Mutating an antibody Fv against pea lipid-transfer protein 1

The target is non-specific lipid-transfer protein 1 from Pisum sativum: ALSCGTVSADMAPCVTYLQAPNNASPPPPCCAGVKKLLAAATTTPDRQAACNCLKSAAGSIPKLNTNNAAALPGKCGVSIPYKISTSTNCNTVR

The starting antibody Fv has these heavy (VH) and light (VL) variable domains: VH: QVQLVQSGAEVKKPGASVKVSCKASGYTFTYYTIHWVRQAPGQGLEWMGRIVIVNDYTKYAPRLQDRVTMTRDTSTSTVYMELSSLRSEDTAVYYCARGYWIPGEGFDVWGQGTTVTVSS VL: DVVMTQSPLSLPVTLGQPASISCKSSQSLDYDGLGAYLNWFQQRPGQSPRRLIYKASNRASGVPDRFSGSGSGTDFTLKISRVEAEDVGVYYCMQERHTPYTFGQGTRLEIK

Backbone model:
Amino acid sequence: ALSCGTVSADMAPCVTYLQAPNNASPPPPCCAGVKKLLAAATTTPDRQAACNCLKSAAGSIPKLNTNNAAALPGKCGVSIPYKISTSTNCNTVR
Amino acid sequence: QVQLVQSGAEVKKPGASVKVSCKASGYTFTYYTIHWVRQAPGQGLEWMGRIVIVNDYTKYAPRLQDRVTMTRDTSTSTVYMELSSLRSEDTAVYYCARGYWIPGEGFDVWGQGTTVTVSS
Amino acid sequence: DVVMTQSPLSLPVTLGQPASISCKSSQSLDYDGLGAYLNWFQQRPGQSPRRLIYKASNRASGVPDRFSGSGSGTDFTLKISRVEAEDVGVYYCMQERHTPYTFGQGTRLEIK
């Protein structure tokens, strides 16, 4: 099953992008991590776990830019079945 | 292999400061968090704080907040913990420990500990 | 601060017999969808702590299967199914749900 340790490792390169002003670009290792996370999250429980891990991260990303979080899949050229947001109800993620 | 190696023992007088180093090897330093935990002689463990390496974000235990500073040098893969205005009750073994920046999975690698003795 | 209370504080055990350590928190450690943020560490005499269990019930790599953890909310248990000589040491629970992270007082396990 997908763990927060896996999410943490995959998303660590994205932390500075998530704190940057609007219209920043995620660095290449960040997009590589997003793609790796998506490949690992193959089931609905996996995607819900990833969602919950990212909500739990709020205390470790001061001044999280929610616009950058929402834009991240598109900027990395991927599609996901849910929005990446600290406010998402992860139980609704399919 | 994944290792955290700490600087050697220190003897200090009350009122001084101590700076303990923790050098990481065998993993991508910036993807993790380093915690500091201390243990007074014959006592249990006390969490002092953590530093998230990638963004230099620190969180300190409130009871130490005014006296502790944690910093990192990514070029040497080293974390430092500085404790100022030392008192005899600060005598302890100080450990650094690695965790993930998203909390919940504990500390999977610990340094060997650094003994700090504060005496007049 | 979340108060973590371990019992017993001293645990003499006959070699080969089971051991059980309780840890109670003053606040729930559950996070919906992620389990409980309760970890167990072992500190053998003269050594650094080592992680045994994370998120209440997940055994860390290299930890023998005679160690198991259980519990949720505020009540947690570490069990050793058959105590061996190398199990001597102090066992700590630690909560990682709320900063500052806090440890139990420790349970000293001895062979009697």
């Amino acid at each position: 099953a997908l763990s927060c340790g896996t999410v943490s490792a995959d998303m660590a390169p994205c932390v500075t992008y998530l704190q940057a002003p609007n219209n920043a670009s995620p660095p290449p290792p960040c997009c590589a991590g997003v793609k790796k996370l998506l490949a690992a999250a193959t089931t609905t429980p996996d995607r819900q776990a990833a969602c919950n891990c990212l909500k739990s991260a709020a205390g470790s990303i001061p001044k999280l830019n929610t616009n950058n979080a929402a834009a991240l899949p598109g900027k990395c050229g991927v599609s996901i079945p849910y929005k990446i947001s600290t406010s998402t109800n992860c139980n609704t993620v399919r | 292999q994944v290792q955290l190696v700490q600087s050697g023992a220190e003897v200090k007088k009350p009122g001084a400061s101590v700076k303990v180093s923790c050098k990481a090897s065998g993993y991508t330093f910036t993807y993790y968090t380093i915690h500091w935990v201390r243990q007074a002689p014959g006592q249990g463990l006390e969490w002092m704080g953590r530093i998230v390496i990638v963004n230099d974000y620190t969180k300190y235990a409130p009871r130490l907040q005014d006296r502790v500073t944690m910093t990192r040098d990514t070029s040497t893969s080293t974390v430092y913990m500085e404790l100022s205005s030392l008192r005899s009750e600060d005598t302890a073994v100080y450990y650094c420990a690695r965790g993930y920046w998203i909390p919940g999975e504990g500390f999977d690698v610990w340094g060997q500990g650094t003994t700090v003795t504060v005496s007049s | 601060d979340v108060v973590m209370t371990q019992s017993p504080l001293s645990l003499p055990v006959t070699l080969g017999q089971p051991a059980s350590i309780s840890c109670k928190s003053s606040q729930s450690l559950d996070y919906d969808g992620l389990g409980a943020y309760l970890n167990w560490f072992q500190q053998r005499p003269g050594q650094s702590p080592r992680r045994l269990i994370y998120k209440a019930s997940n055994r860390a790599s290299g930890v023998p299967d005679r160690f198991s953890g259980s519990g949720s909310g505020t009540d947690f248990t570490l069990k050793i199914s058959r105590v061996e000589a190398e199990d001597v040491g102090v066992y700590y629970c630690m909560q990682e749900r709320h900063t500052p992270y806090t440890f139990g007082q420790g349970t000293r396990l001895e062979i009697k």

The site is mostly helical. In CDR-H3, VH Y100, W101, I102 and E105 meet target residues between C4 and V15 and between A57 and I61. VH Y31 lies against target A12 and P13, CDR-H2 reaches target V15, Q19 and P62, and CDR-L1 covers target C4, N52, C53 and S56.

All structures and binding outcomes here are computational, predicted by a model rather than measured in an experiment. Residues are numbered sequentially along each chain, without an antibody numbering scheme. Each step makes a mutation in the running best, which is at first the starting design.

What does VH P103H do in CDR-H3? The design ranks about the same, so proline stays. Proline only grazes target S60, and histidine makes similarly faint contact with target S56 and S60. The position seems too loosely engaged for the polar ring to add much.

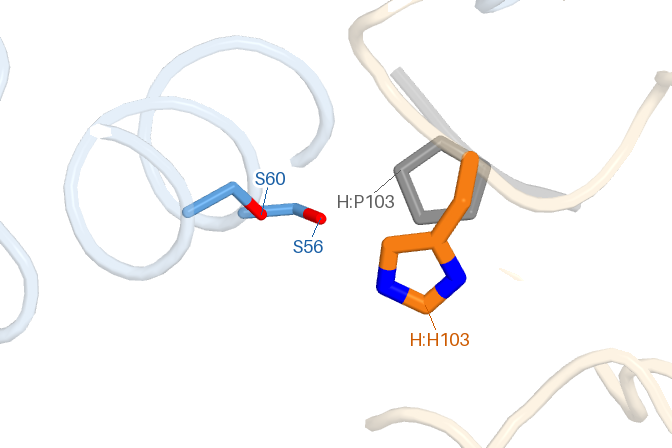
VH P103H near target S56 and S60, with the old side chain in gray, the new one in orange and target residues in blue. Each close-up shows one of several predicted models, with close polar atoms joined by dashes; the discussion ignores those that don't recur across predictions.

How does VH Y31M fare in CDR-H1? It is predicted to impair binding and is dropped. Tyrosine rests on target A12 and P13, whereas methionine lies against A9 and A12. Aromatic rings often stack well on proline, so losing P13 may be the cost. A salt bridge appears between VL D32 and target K55 but evidently does not compensate.

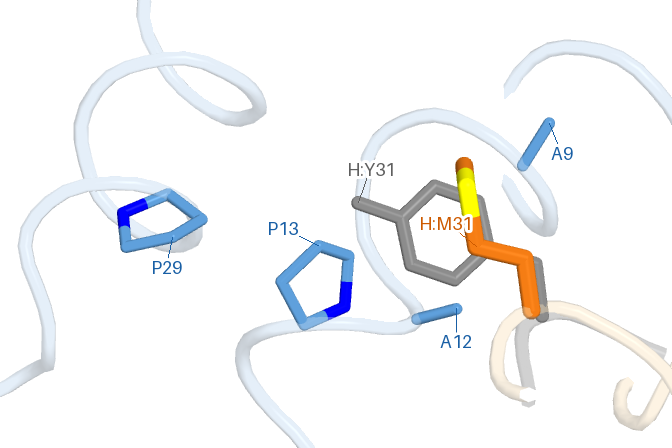
VH Y31M with target A9, A12, P13 and P29.

What follows when VL D32E lengthens an acidic side chain in CDR-L1? The design ranks slightly better and becomes the running best. Aspartate just brushes target N52, and glutamate brushes both N52 and N91. The extra reach may suit this polar edge, though such light contacts offer little explanation.

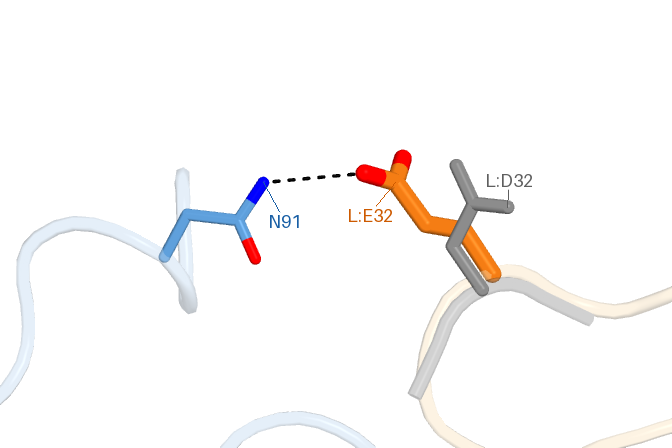
VL D32E beside target N91.

Does VH Y57L in CDR-H2 change the picture? Predicted binding is essentially unchanged, and tyrosine is kept. Leucine sits against target P62 as tyrosine does, which suggests that this loop contact does not require an aromatic ring. Elsewhere, VL Y37 loses its hydrogen bond to target S56.

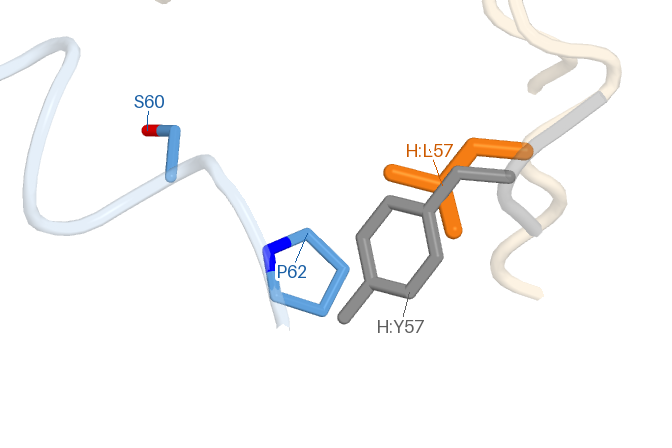
VH Y57L with target S60 and P62.

What is the effect of VH W101V in CDR-H3? The design is predicted to bind far more weakly, and the mutation is discarded. Tryptophan lies against target S8, M11, A12, V15, A57 and I61, and its side chain hydrogen-bonds to S8. Valine retains only the bond from its own backbone to S8, while VH N55 also loses its packing against target V15. A short, branched side chain probably cannot reach into this largely nonpolar patch.

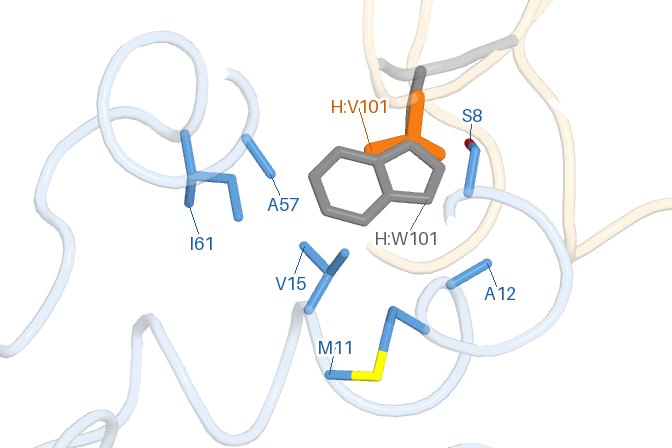
VH W101V among target S8, M11, A12, V15, A57 and I61.

How does the neighbouring position respond to VH Y100H? The modelled interaction gets stronger, and histidine joins the running best. Both rings lie on target G5 and S8, and the hydrogen bond from VL Y37 to target S56 disappears. A smaller ring might sit more comfortably against these small residues, but the contacts themselves do not explain the gain.

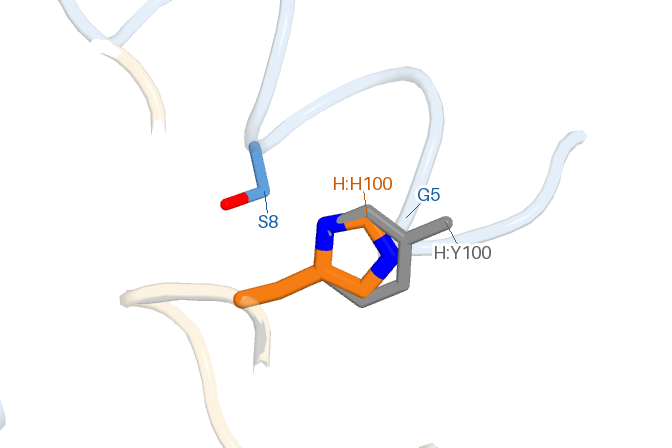
VH Y100H against target G5 and S8.

What happens with VH W101F? This step is predicted to improve binding and is carried forward. Phenylalanine keeps the backbone hydrogen bond to target S8 and the packing against S8, M11, A12, V15, A57 and I61, giving up tryptophan's side-chain hydrogen bonds. Taken with the valine result, this suggests that covering the nonpolar patch matters more than those bonds, and that a plain phenyl ring fits it better.

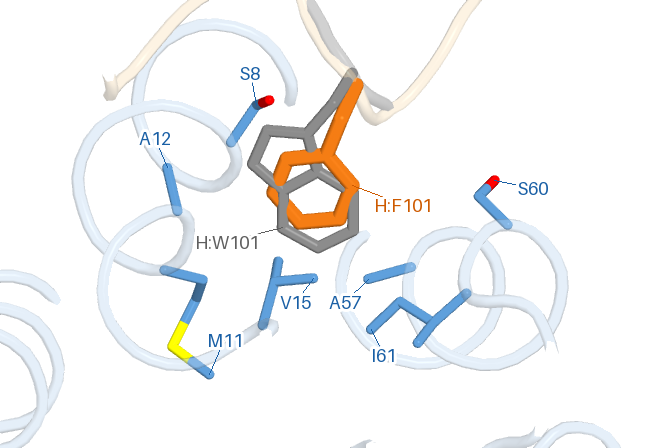
VH W101F among target S8, M11, A12, V15, A57, S60 and I61.

Where does a positive charge, introduced by VH Y31R, leave the design? It ranks about level with the running best, so tyrosine remains. Arginine preserves the contacts with target A12 and P13, and also touches A9 and hydrogen-bonds to its backbone. Keeping P13 may be why it is tolerated where methionine is not, while the cost of stripping water from a charge could cancel the new bond.

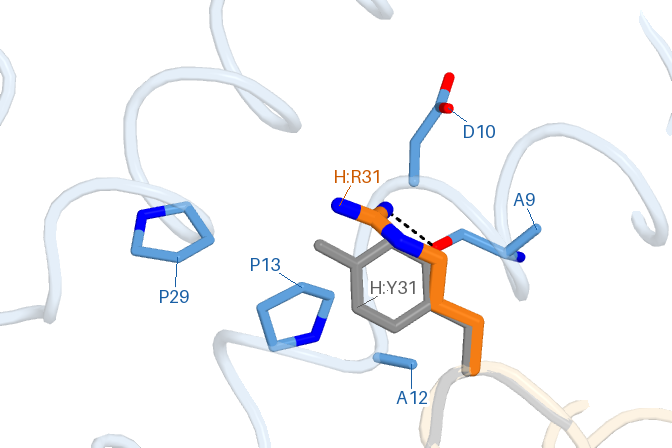
VH Y31R with target A9, D10, A12, P13 and P29.

And what of a negative charge in CDR-H2, from VH Y57D? It is expected to help slightly and enters the running best. Aspartate contacts target P62 as tyrosine does, and VH E105 gains packing against target C4. Target K63 is nearby and might favor an acid, but no salt bridge is modelled, so that explanation is tentative.

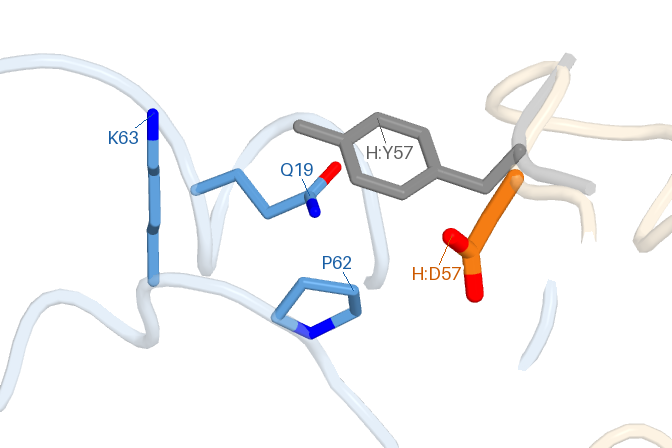
VH Y57D near target Q19, P62 and K63.

Does the extra carbon of VH V54I matter? The modelled interaction holds about steady, and valine is retained. Either side chain rests on target V15, so the added bulk finds no new partner for CDR-H2. Meanwhile VH I102 loses a contact with target C4 that it makes in the running best.

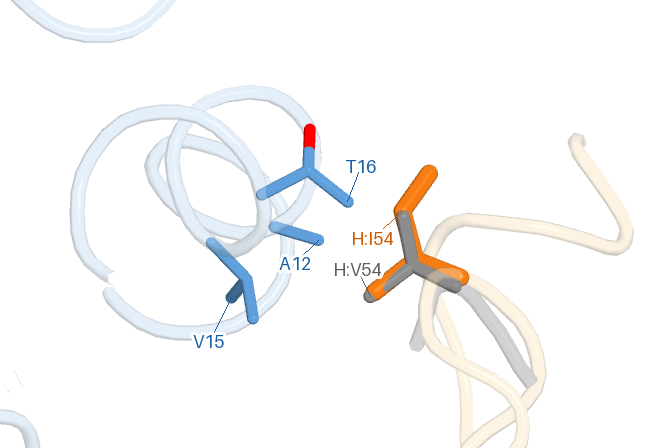
VH V54I with target A12, V15 and T16.

What comes of moving a side-chain branch with VH I102L? The design ranks slightly worse, so isoleucine stays. Leucine keeps target C4, S8 and A57, along with the backbone hydrogen bond to S8, but trades V7 for C53. Next door, VH F101 loses its backbone bond to target S8 and its packing against M11 and A12, although VH N55 gains packing against target Q19. The altered shape seems to unsettle the adjacent ring.

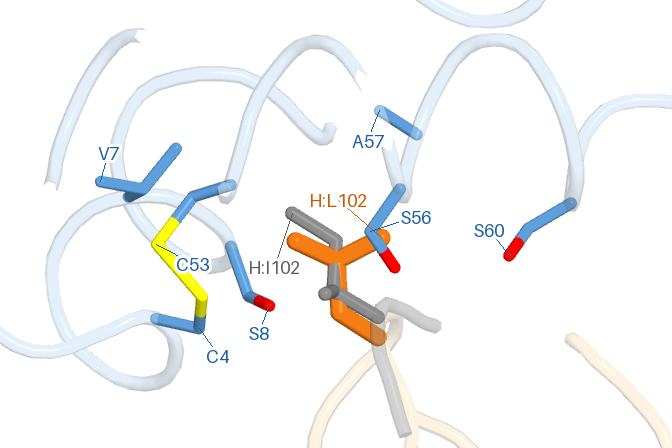
VH I102L among target C4, V7, S8, C53, S56, A57 and S60.

How does VH N55S play out in CDR-H2? It makes little difference to predicted binding and is not adopted. Asparagine leans on target V15 and hydrogen-bonds to Q19, whereas the shorter serine only skims V15, T16 and Q19. VH D57 picks up a hydrogen bond to target Q19, which may make up for the loss.

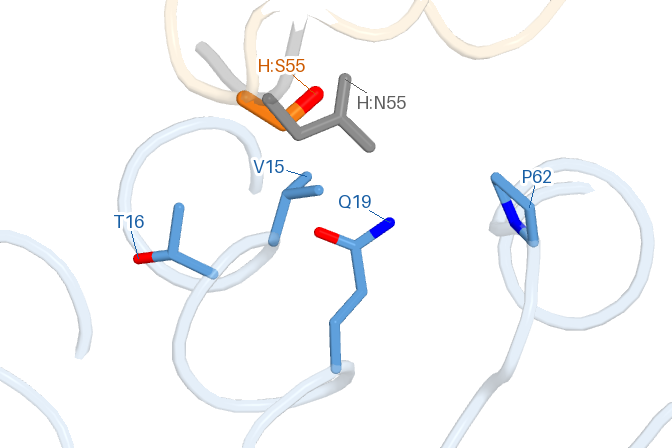
VH N55S near target V15, T16, Q19 and P62.

What does adding a hydroxyl through VH F101Y do? It is expected to hurt, and phenylalanine is kept. Tyrosine holds the backbone bond to target S8 and most of the packing but loses M11. Also gone are the backbone hydrogen bonds from VH I102 to target S8 and from VL G33 to target N52, and the packing of VH E105 against target C4. A polar tip may fit this nonpolar patch poorly and shift the surrounding loops.

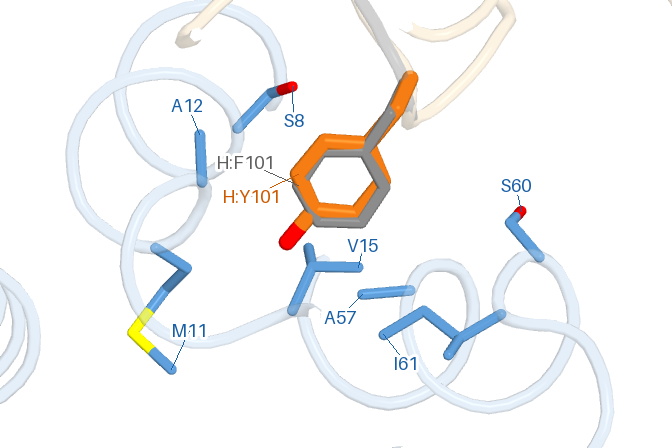
VH F101Y among target S8, M11, A12, V15, A57, S60 and I61.

Does turning an amide into an acid with VH N55D alter the ranking? The design ranks much as before, and asparagine remains. Aspartate keeps the contact with target V15 and the hydrogen bond to Q19, and also packs against Q19. Both side chains can accept a hydrogen bond from glutamine, which plausibly makes them interchangeable here.

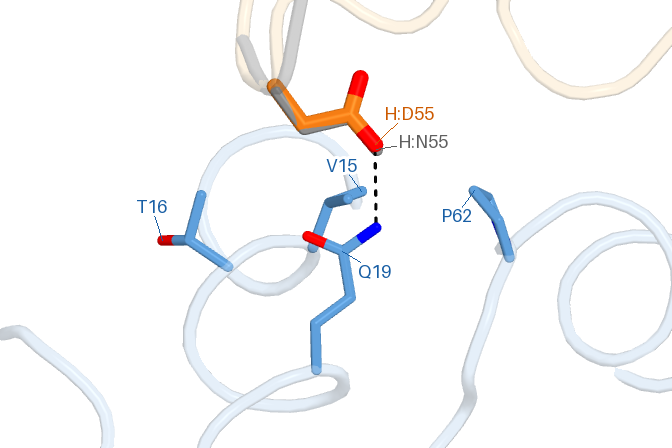
VH N55D near target V15, T16, Q19 and P62.

How does CDR-H3 take VH I102H? The design ranks far worse, and the mutation is set aside. Isoleucine nestles against target C4, V7, S8 and A57, with its backbone bonded to S8. With histidine the model cannot place the complex reliably, so there are no new contacts to interpret. A flat, polar ring may be a poor match for this mostly nonpolar surface.

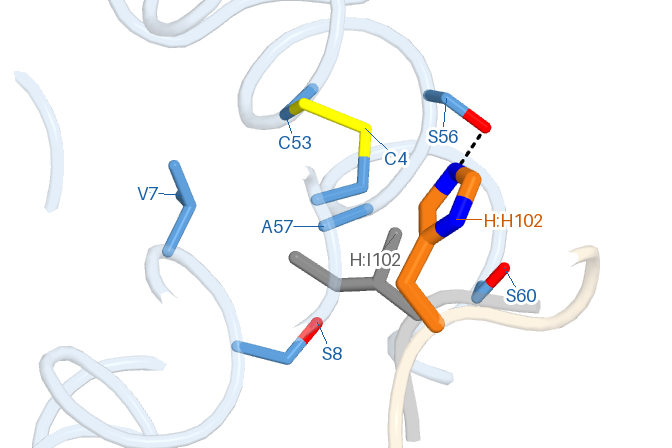
VH I102H with target C4, V7, S8, C53, S56, A57 and S60.

What results when VH F101L replaces the ring with an aliphatic side chain? The design is predicted to bind slightly more weakly, and the running best stands. Leucine touches target S8 and V15 but gives up M11, A12, A57, I61 and the backbone bond to S8. VH H100 also loses target S8, while VH Y31 gains target A9 and VH I102 gains target C53. Those gains, and a longer reach than valine has, may soften the penalty.

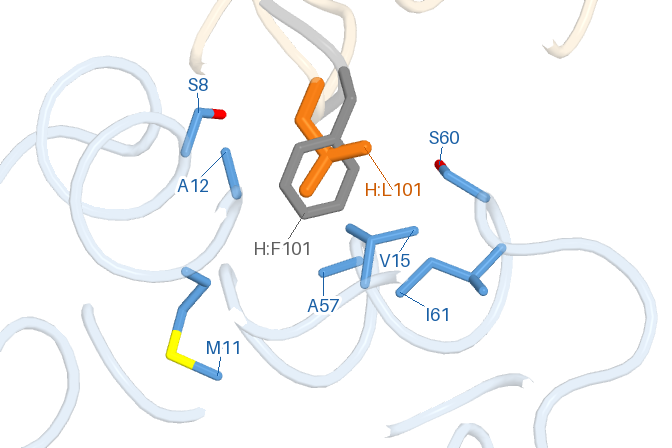
VH F101L among target S8, M11, A12, V15, A57, S60 and I61.

The best design overall carries VH Y57D, VH Y100H, VH W101F and VL D32E. It ranks far better than the start, and its interface is predicted with confidence. Its sequences are: VH: QVQLVQSGAEVKKPGASVKVSCKASGYTFTYYTIHWVRQAPGQGLEWMGRIVIVNDDTKYAPRLQDRVTMTRDTSTSTVYMELSSLRSEDTAVYYCARGHFIPGEGFDVWGQGTTVTVSS VL: DVVMTQSPLSLPVTLGQPASISCKSSQSLDYEGLGAYLNWFQQRPGQSPRRLIYKASNRASGVPDRFSGSGSGTDFTLKISRVEAEDVGVYYCMQERHTPYTFGQGTRLEIK

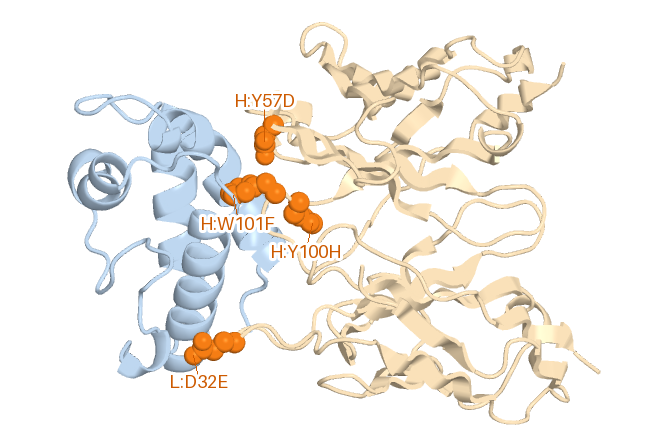
The final complex, with the target in pale blue, the binder in pale orange and the side chains that differ from the start as orange spheres.

For this target, the predictions favor an interface built on VH 101 and VH 102, both with backbone hydrogen bonds to target S8. At VH 101 they favor a nonpolar aromatic ring spanning target M11, A12, V15, A57 and I61. Phenylalanine ranks above tryptophan and tyrosine and slightly above leucine, while valine falls far below tryptophan. At VH 102 they favor isoleucine against target C4, V7 and A57, with leucine a little behind.

Around that core, the model prefers histidine to tyrosine at VH 100, and a side chain at VH 31 that reaches target P13, as tyrosine and arginine do. Aspartate at VH 57 and glutamate at VL 32 bring small predicted gains, and VH 54, 55 and 103 tolerate the mutations tried. VH E105 and VL Y31, G33 and L34 also contact the target, but their preferences are untested. The changes the predictions most discourage are a short side chain such as valine at VH 101 and histidine at VH 102, followed by tyrosine at VH 101 and methionine at VH 31.